Scientist: How does this antibody Fv sit on its target, a Burkholderia metal ABC transporter ATPase, or possibly one domain of it?

Target: MGIWMQIAYFGFAGSTQLEAEASIHLMSLEQFSTHLAGCHLAIEAMDASTRQPRYDVRLDLIMRNGEFRPVPHMTGADPMDALERAFDLAERQLATTAGTGTHENRR

Starting design: VH: EVQLQQSGAELVRPGALVKLSCKASGFNLAFYYIHWVKQRPEQGLEWIGRILPVWGDLIYDPKFQGKASITADTSSNTAYLQLSSLTSEDTAVYYCARDYSSLDNGTFKYWGQGTSVTVSS VL: DIQMTQSPASLSVSVGETVTITCRASENIDDELAWYQQKQGKSPQLLVYAADELADGVPSRFSGSGSGTQYSLKINSLQSEDFGNYYCQHDGTYLSLTFGGGTKLEIK

Colleague: Every structure and binding outcome here is a prediction from a modelled interface, not a measurement. HC and LC mark the binder's heavy and light chains, each numbered sequentially rather than by an antibody scheme; unprefixed residues are the target's.

The heavy chain lies across the target's strands. HC F31 rests on F10, A42, I43 and E44, while HC N28 and HC Y32 hydrogen-bond to E44 and D56, respectively. HC W55 covers Q6, A8 and H40, HC L52 meets R58, and HC D57 meets F68. LC Y94 lies along E67 to P70.

Scientist: So if I introduce HC W55R and LC E32Y, does binding go down?

Colleague: Yes, predicted binding drops sharply, and the binder has no reliable placement. Arginine replaces the broad ring covering Q6, A8 and H40, whereas LC E32 has no stable contact to lose. That suggests the tryptophan matters, but this step cannot separate the replacements.

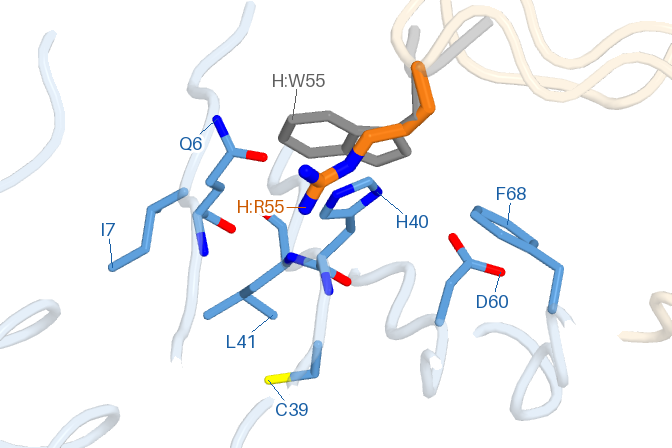
HC W55R, overlaid on the earlier pose near target Q6, I7 and H40, with the old side chain gray, the new one orange and target residues blue. Each close-up shows one of several predicted models, with close polar atoms joined by dashes; the text follows the consensus of the predictions, so the two can differ.

Scientist: Would LC S96P make the binder better?

Colleague: Probably not; it looks far worse. This serine in the third light-chain loop has no lasting target contact, yet the variant finds no convincing pose. Contacts don't explain it; proline may distort the loop that carries LC Y94.

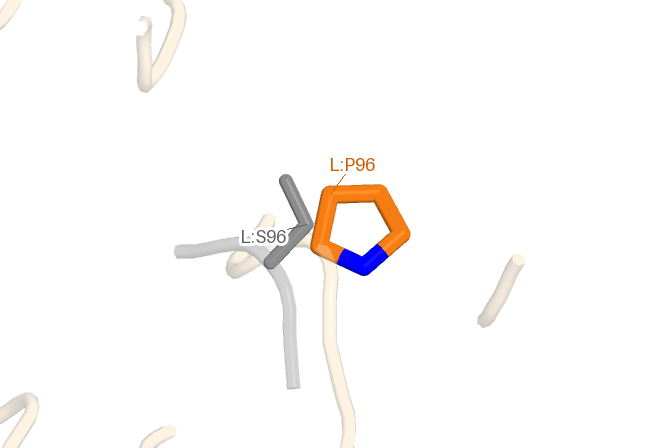
LC S96P, with no target residue close enough to draw.

Scientist: Rank HC N28F against the starting design: which binds more strongly?

Colleague: The starting design, by a wide predicted margin. Its asparagine, in the first heavy-chain loop, hydrogen-bonds to E44. Phenylalanine offers that carboxylate bulk without a donor, which may be why the pose becomes uncertain.

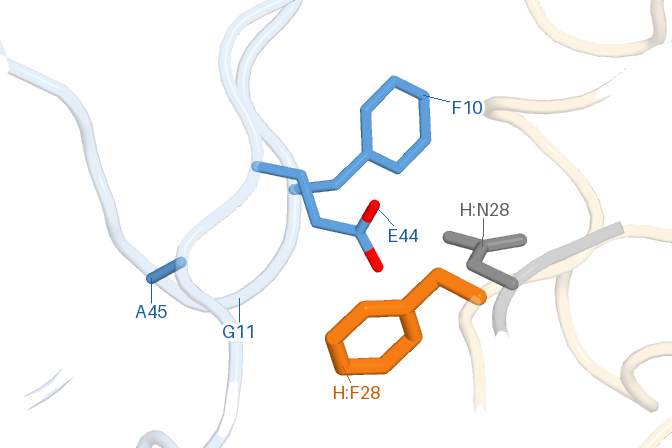
HC N28F near target F10 and E44.

Scientist: Does binding go down with LC Y94W?

Colleague: No, it is predicted to hold steady. Tryptophan only grazes E67 and F68, where tyrosine lies along E67 to P70. A new contact between LC E32 and target H103 may compensate. The starting design stays.

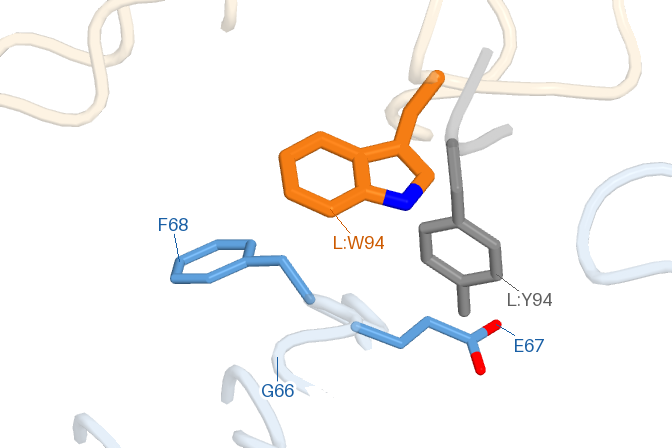
LC Y94W near target E67 and F68, with the old binder overlaid on the new pose.

Scientist: Would HC S101P with LC E32Y make the binder better?

Colleague: Probably, yes; predicted binding improves, and both carry forward. Unlike the glutamate, LC Y32 reaches from the first light-chain loop to target loop residues H103 and R106, whose flat groups suit an aromatic partner. HC P101 only brushes H73, as serine does, though HC D104 gains contact there. The tyrosine looks the likelier contributor, but neither replacement is isolated.

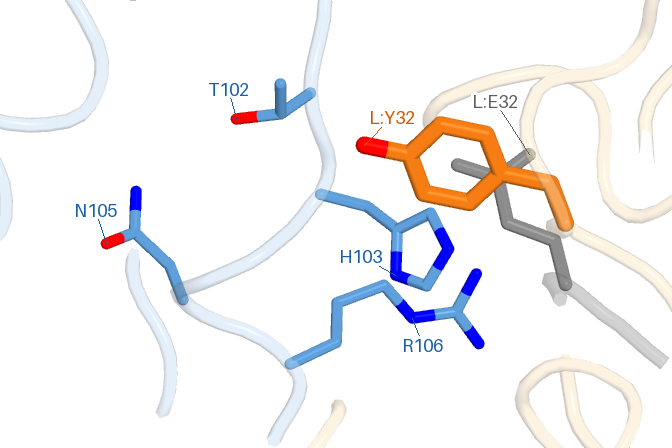
LC E32Y beside target T102, H103, N105 and R106.

Scientist: Which binds more strongly, HC D57H or the best design so far?

Colleague: The variant appears far stronger in the prediction, and it is kept. Aspartate, in the second heavy-chain loop, touches only F68. Histidine retains that, hydrogen-bonds to H40 and nestles against H40 and D60, while HC I59 also reaches F68. Removing a negative charge near D60 plausibly helps too.

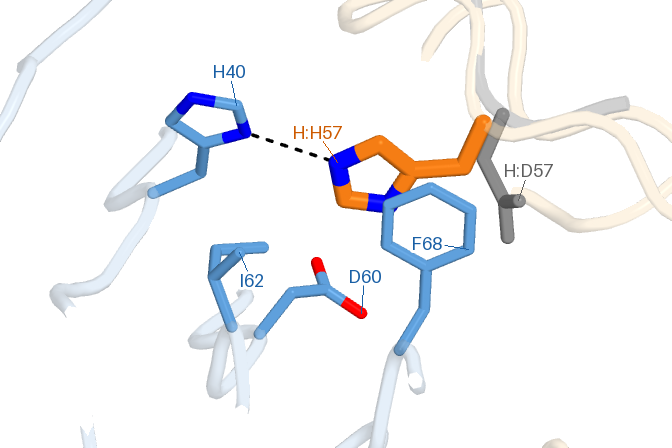
HC D57H among target H40, D60, I62 and F68.

Scientist: If I introduce HC G106Y, does binding go down?

Colleague: Yes, it is expected to drop. Tyrosine reaches P70 from the third heavy-chain loop, where glycine has no regular partner. But LC Y94 loses P70 and LC A50 loses R106, so the added ring seems to displace useful contacts.

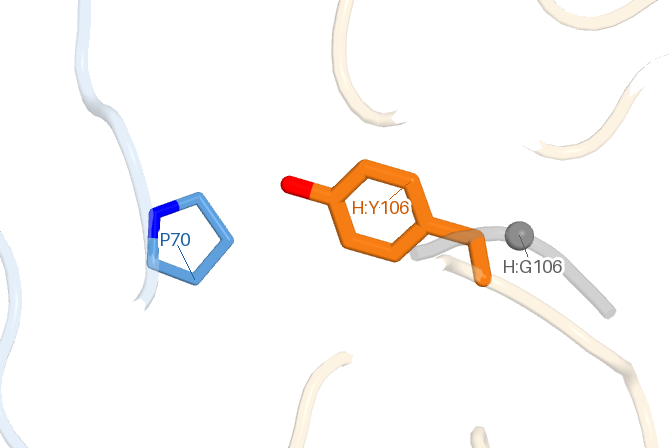
HC G106Y beside target P70.

Scientist: Would HC W55H with HC P101H be an improvement?

Colleague: Probably not; it looks far worse, with no dependable pose. HC W55 now spans Q6, I7, A8, H40 and A42, while HC P101 just skims H73. Histidine may be too small for the tryptophan's patch, though losing the proline could also contribute.

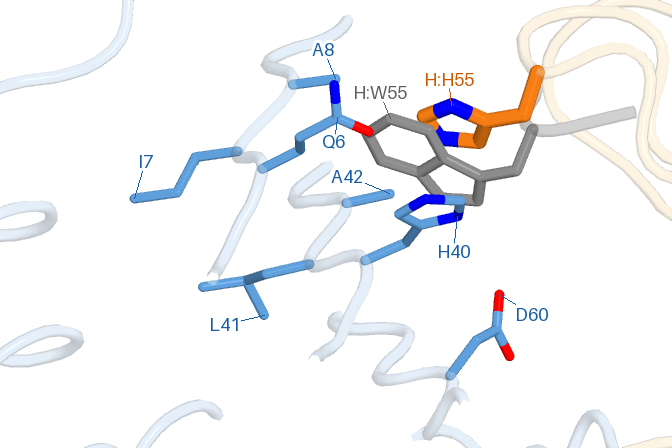
HC W55H near target Q6, I7, A8, H40 and A42.

Scientist: How does HC F31E with LC L95Y rank against the best design so far?

Colleague: It is predicted to bind far more weakly, and cannot be placed reliably. Glutamate would put a negative charge beside E44 and D56 and give up the ring's packing against F10 and A42. That seems unfavorable, but enlarging LC L95, which hardly reaches E67, may share the blame.

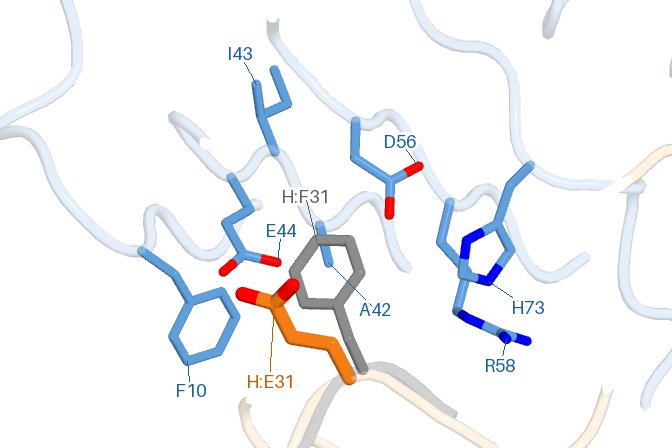
HC F31E among target F10, A42, E44 and D56.

Scientist: Does binding go down with HC L52K and HC L103H?

Colleague: Yes, it falls steeply in the prediction, leaving no trustworthy pose. HC L52 lies against R58, where lysine would bring like charges together. HC L103 only grazes P72 and R106, so repulsion is a reasonable guess, though the effects are entangled.

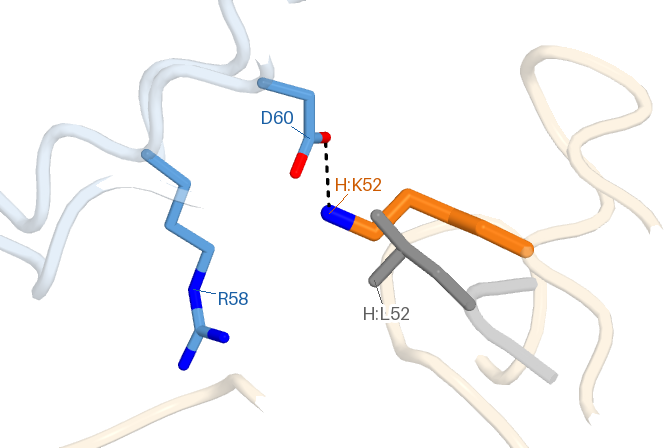
HC L52K near target R58 and D60.

Scientist: Would HC L52W make the binder better?

Colleague: Probably not; it looks unchanged, so leucine stays. Tryptophan extends beyond R58 to H40, A42, L59 and D60, but the pose shifts. Hydrogen bonds from HC N28 to E44, the HC F31 backbone to R58, and HC Y32 to D56 disappear. HC Y32 bonds to E44 instead, and HC N28 meets F10. Gains and losses apparently cancel.

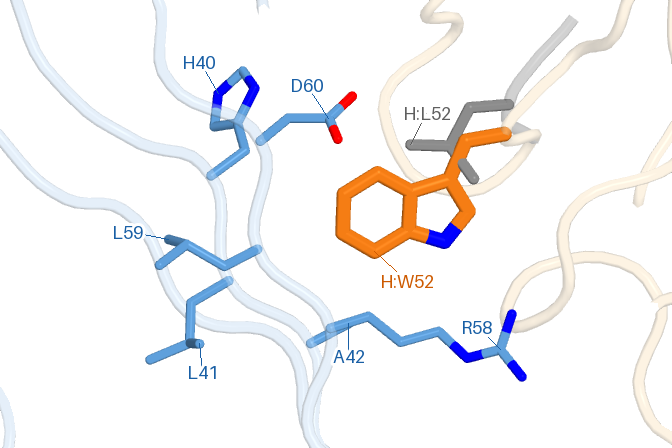
HC L52W among target H40, A42, R58, L59 and D60.

Scientist: Rank HC Y32W with LC D30Y against the best design so far: which is stronger?

Colleague: Neither; they are predicted to be about equivalent, and the pair is not kept. Tryptophan holds on to H73 but lacks the tyrosine's hydrogen bond to D56. LC Y30 rests on target N105, where aspartate merely brushes H103. Either these changes offset each other or neither matters much.

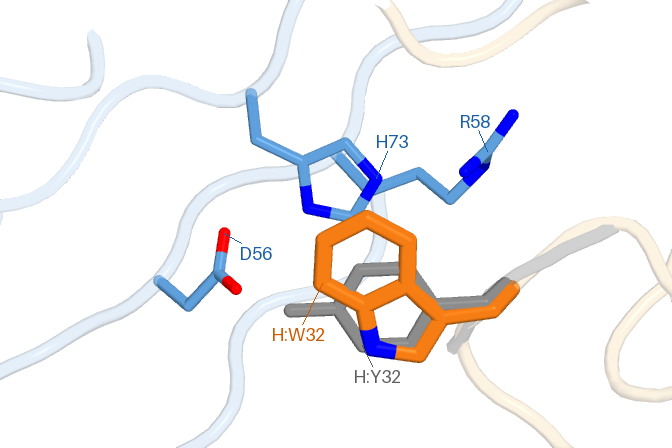
HC Y32W near target D56, R58 and H73.

Scientist: If I introduce HC Y33W and HC I59E, does binding go down?

Colleague: Yes, modelled binding drops a long way. HC Y33 lies on R58 and P70, whereas tryptophan meets F68 instead. Glutamate loses the isoleucine's nonpolar contact with F68, and HC H57 leaves D60. HC L52 picks up F68, seemingly too little to repay the combined losses.

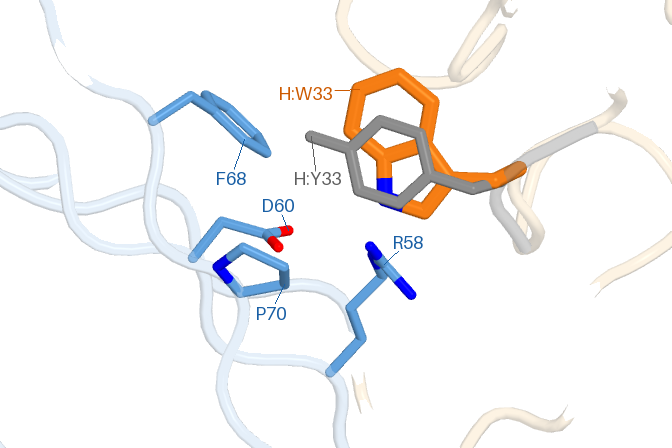
HC Y33W near target R58, D60, F68 and P70.

Scientist: Would HC L52I make the binder better?

Colleague: Probably not; it looks far worse. Isoleucine still touches R58, but HC H57 loses its hydrogen bond and packing with H40, and HC W55 loses A42. Unlike leucine or tryptophan, isoleucine branches next to the backbone, which may push its loop neighbors out of place.

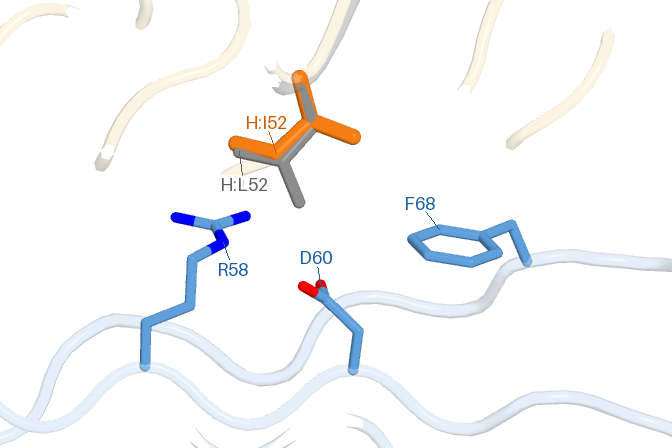
HC L52I near target R58, D60 and F68.

Scientist: Which binds more strongly, HC F31M or the best design so far?

Colleague: The variant is predicted to be stronger, and it carries forward. Methionine keeps F10, A42, E44 and D56, plus the backbone hydrogen bonds to R58 and H73. It gives up packing with I43 and R58, while HC W55 loses A42 and LC A50 loses R106. The contacts don't explain the gain; a flexible nonpolar chain may simply fit with less strain.

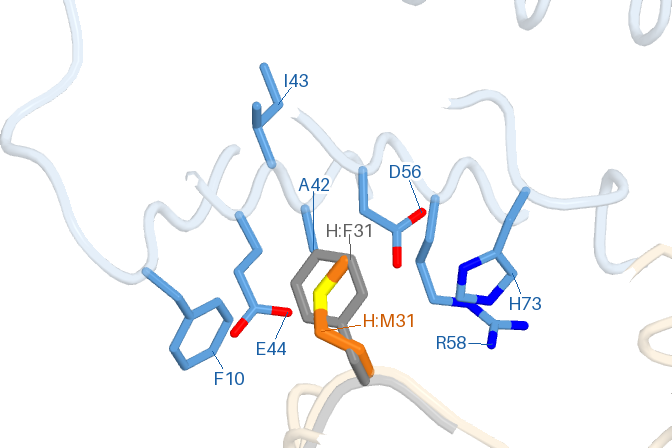
HC F31M among target F10, A42, E44, D56, R58 and H73.

Scientist: Does binding go down with HC L52I and HC V54I together?

Colleague: Yes, it is predicted to drop. HC I52 adds F68 to its R58 contact, but HC I54 keeps only F10 where valine also reaches A42, and HC W55 loses I7. HC H57 again parts from H40, consistent with isoleucine at HC 52 disturbing this loop.

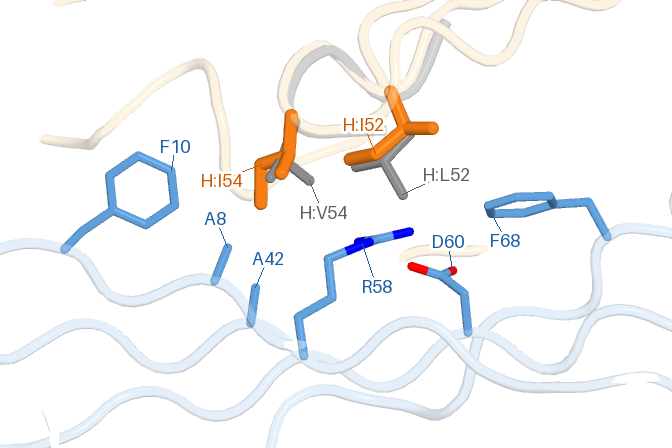
HC V54I and HC L52I near target F10, A42, R58 and F68.

Scientist: Would HC Y32E with HC W55Q improve it?

Colleague: Probably not; it looks far worse, and no credible pose emerges. Glutamate would face the acidic D56 that tyrosine bonds to, and glutamine offers less surface than tryptophan for Q6, I7, A8 and H40. Either could be responsible.

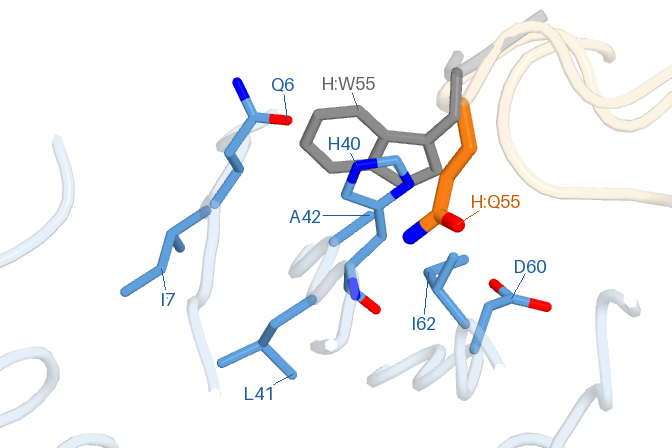
HC W55Q, overlaid on the earlier pose near target Q6, I7 and H40.

Scientist: Rank HC N28S with HC Y32R against the best design so far.

Colleague: The best design so far is predicted to bind far more strongly. Arginine keeps H73 and turns the D56 hydrogen bond into a salt bridge, but the shorter serine scarcely reaches E44. LC Y32 also loses T102, and LC Y94 loses E67. Whichever replacement is at fault, the charge pair apparently cannot cover those losses.

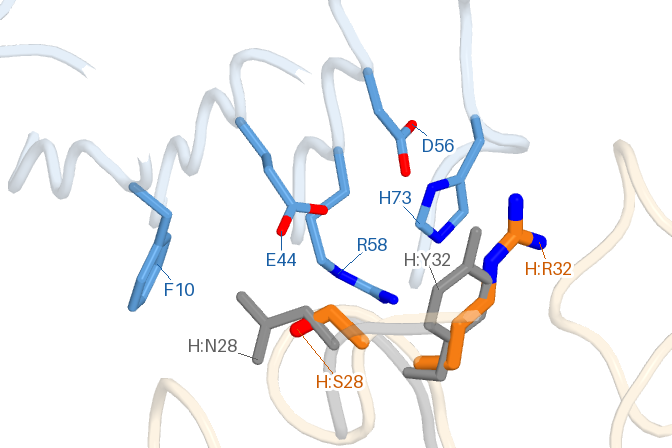
HC Y32R and HC N28S near target E44, D56 and H73.

Scientist: Which design is best overall?

Colleague: The one carrying HC F31M, HC D57H, HC S101P and LC E32Y. It is predicted to bind far better than the start, with a confidently modelled interface.

Final design: VH: EVQLQQSGAELVRPGALVKLSCKASGFNLAMYYIHWVKQRPEQGLEWIGRILPVWGHLIYDPKFQGKASITADTSSNTAYLQLSSLTSEDTAVYYCARDYPSLDNGTFKYWGQGTSVTVSS VL: DIQMTQSPASLSVSVGETVTITCRASENIDDYLAWYQQKQGKSPQLLVYAADELADGVPSRFSGSGSGTQYSLKINSLQSEDFGNYYCQHDGTYLSLTFGGGTKLEIK

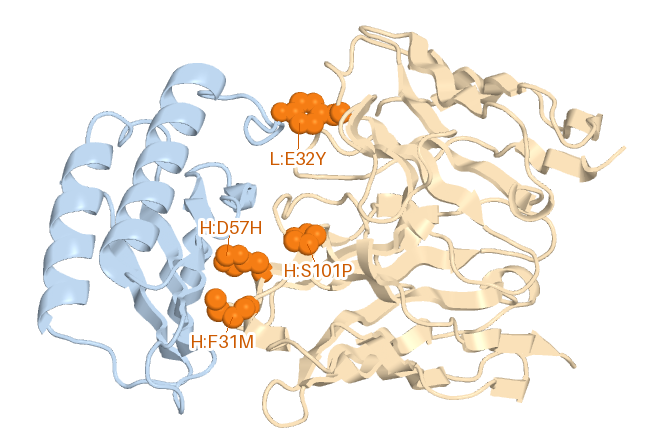
The whole final complex, with the target pale blue, the binder pale orange and side chains that differ from the start as orange spheres.

Scientist: What does this target want from a binder?

Colleague: On the strands, the predictions favor histidine at HC 57, bonded to H40 beside D60, and flexible, nonpolar methionine at HC 31 over F10 and A42. They also favor keeping HC N28 as a polar partner for E44, and HC L52 against R58. Tryptophan is tolerated without gain at HC 52, as it is in place of LC Y94 by E67.

Paired steps suggest, less firmly, a large aromatic at HC 55 over Q6 to A8, tyrosines at HC 32 by D56 and HC 33 by P70, and a nonpolar HC 59 on F68. Tyrosine appears to suit LC 32, against the target loop from T102 to R106, while LC D52 and LC E53 form salt bridges with R107 in the final model.

The predictions disfavor isoleucine at HC 52, proline at LC 96 and bulky rings at HC 28 or HC 106, and probably like charges facing E44, D56 or R58. An added contact seems worth little when it costs the neighboring residues theirs.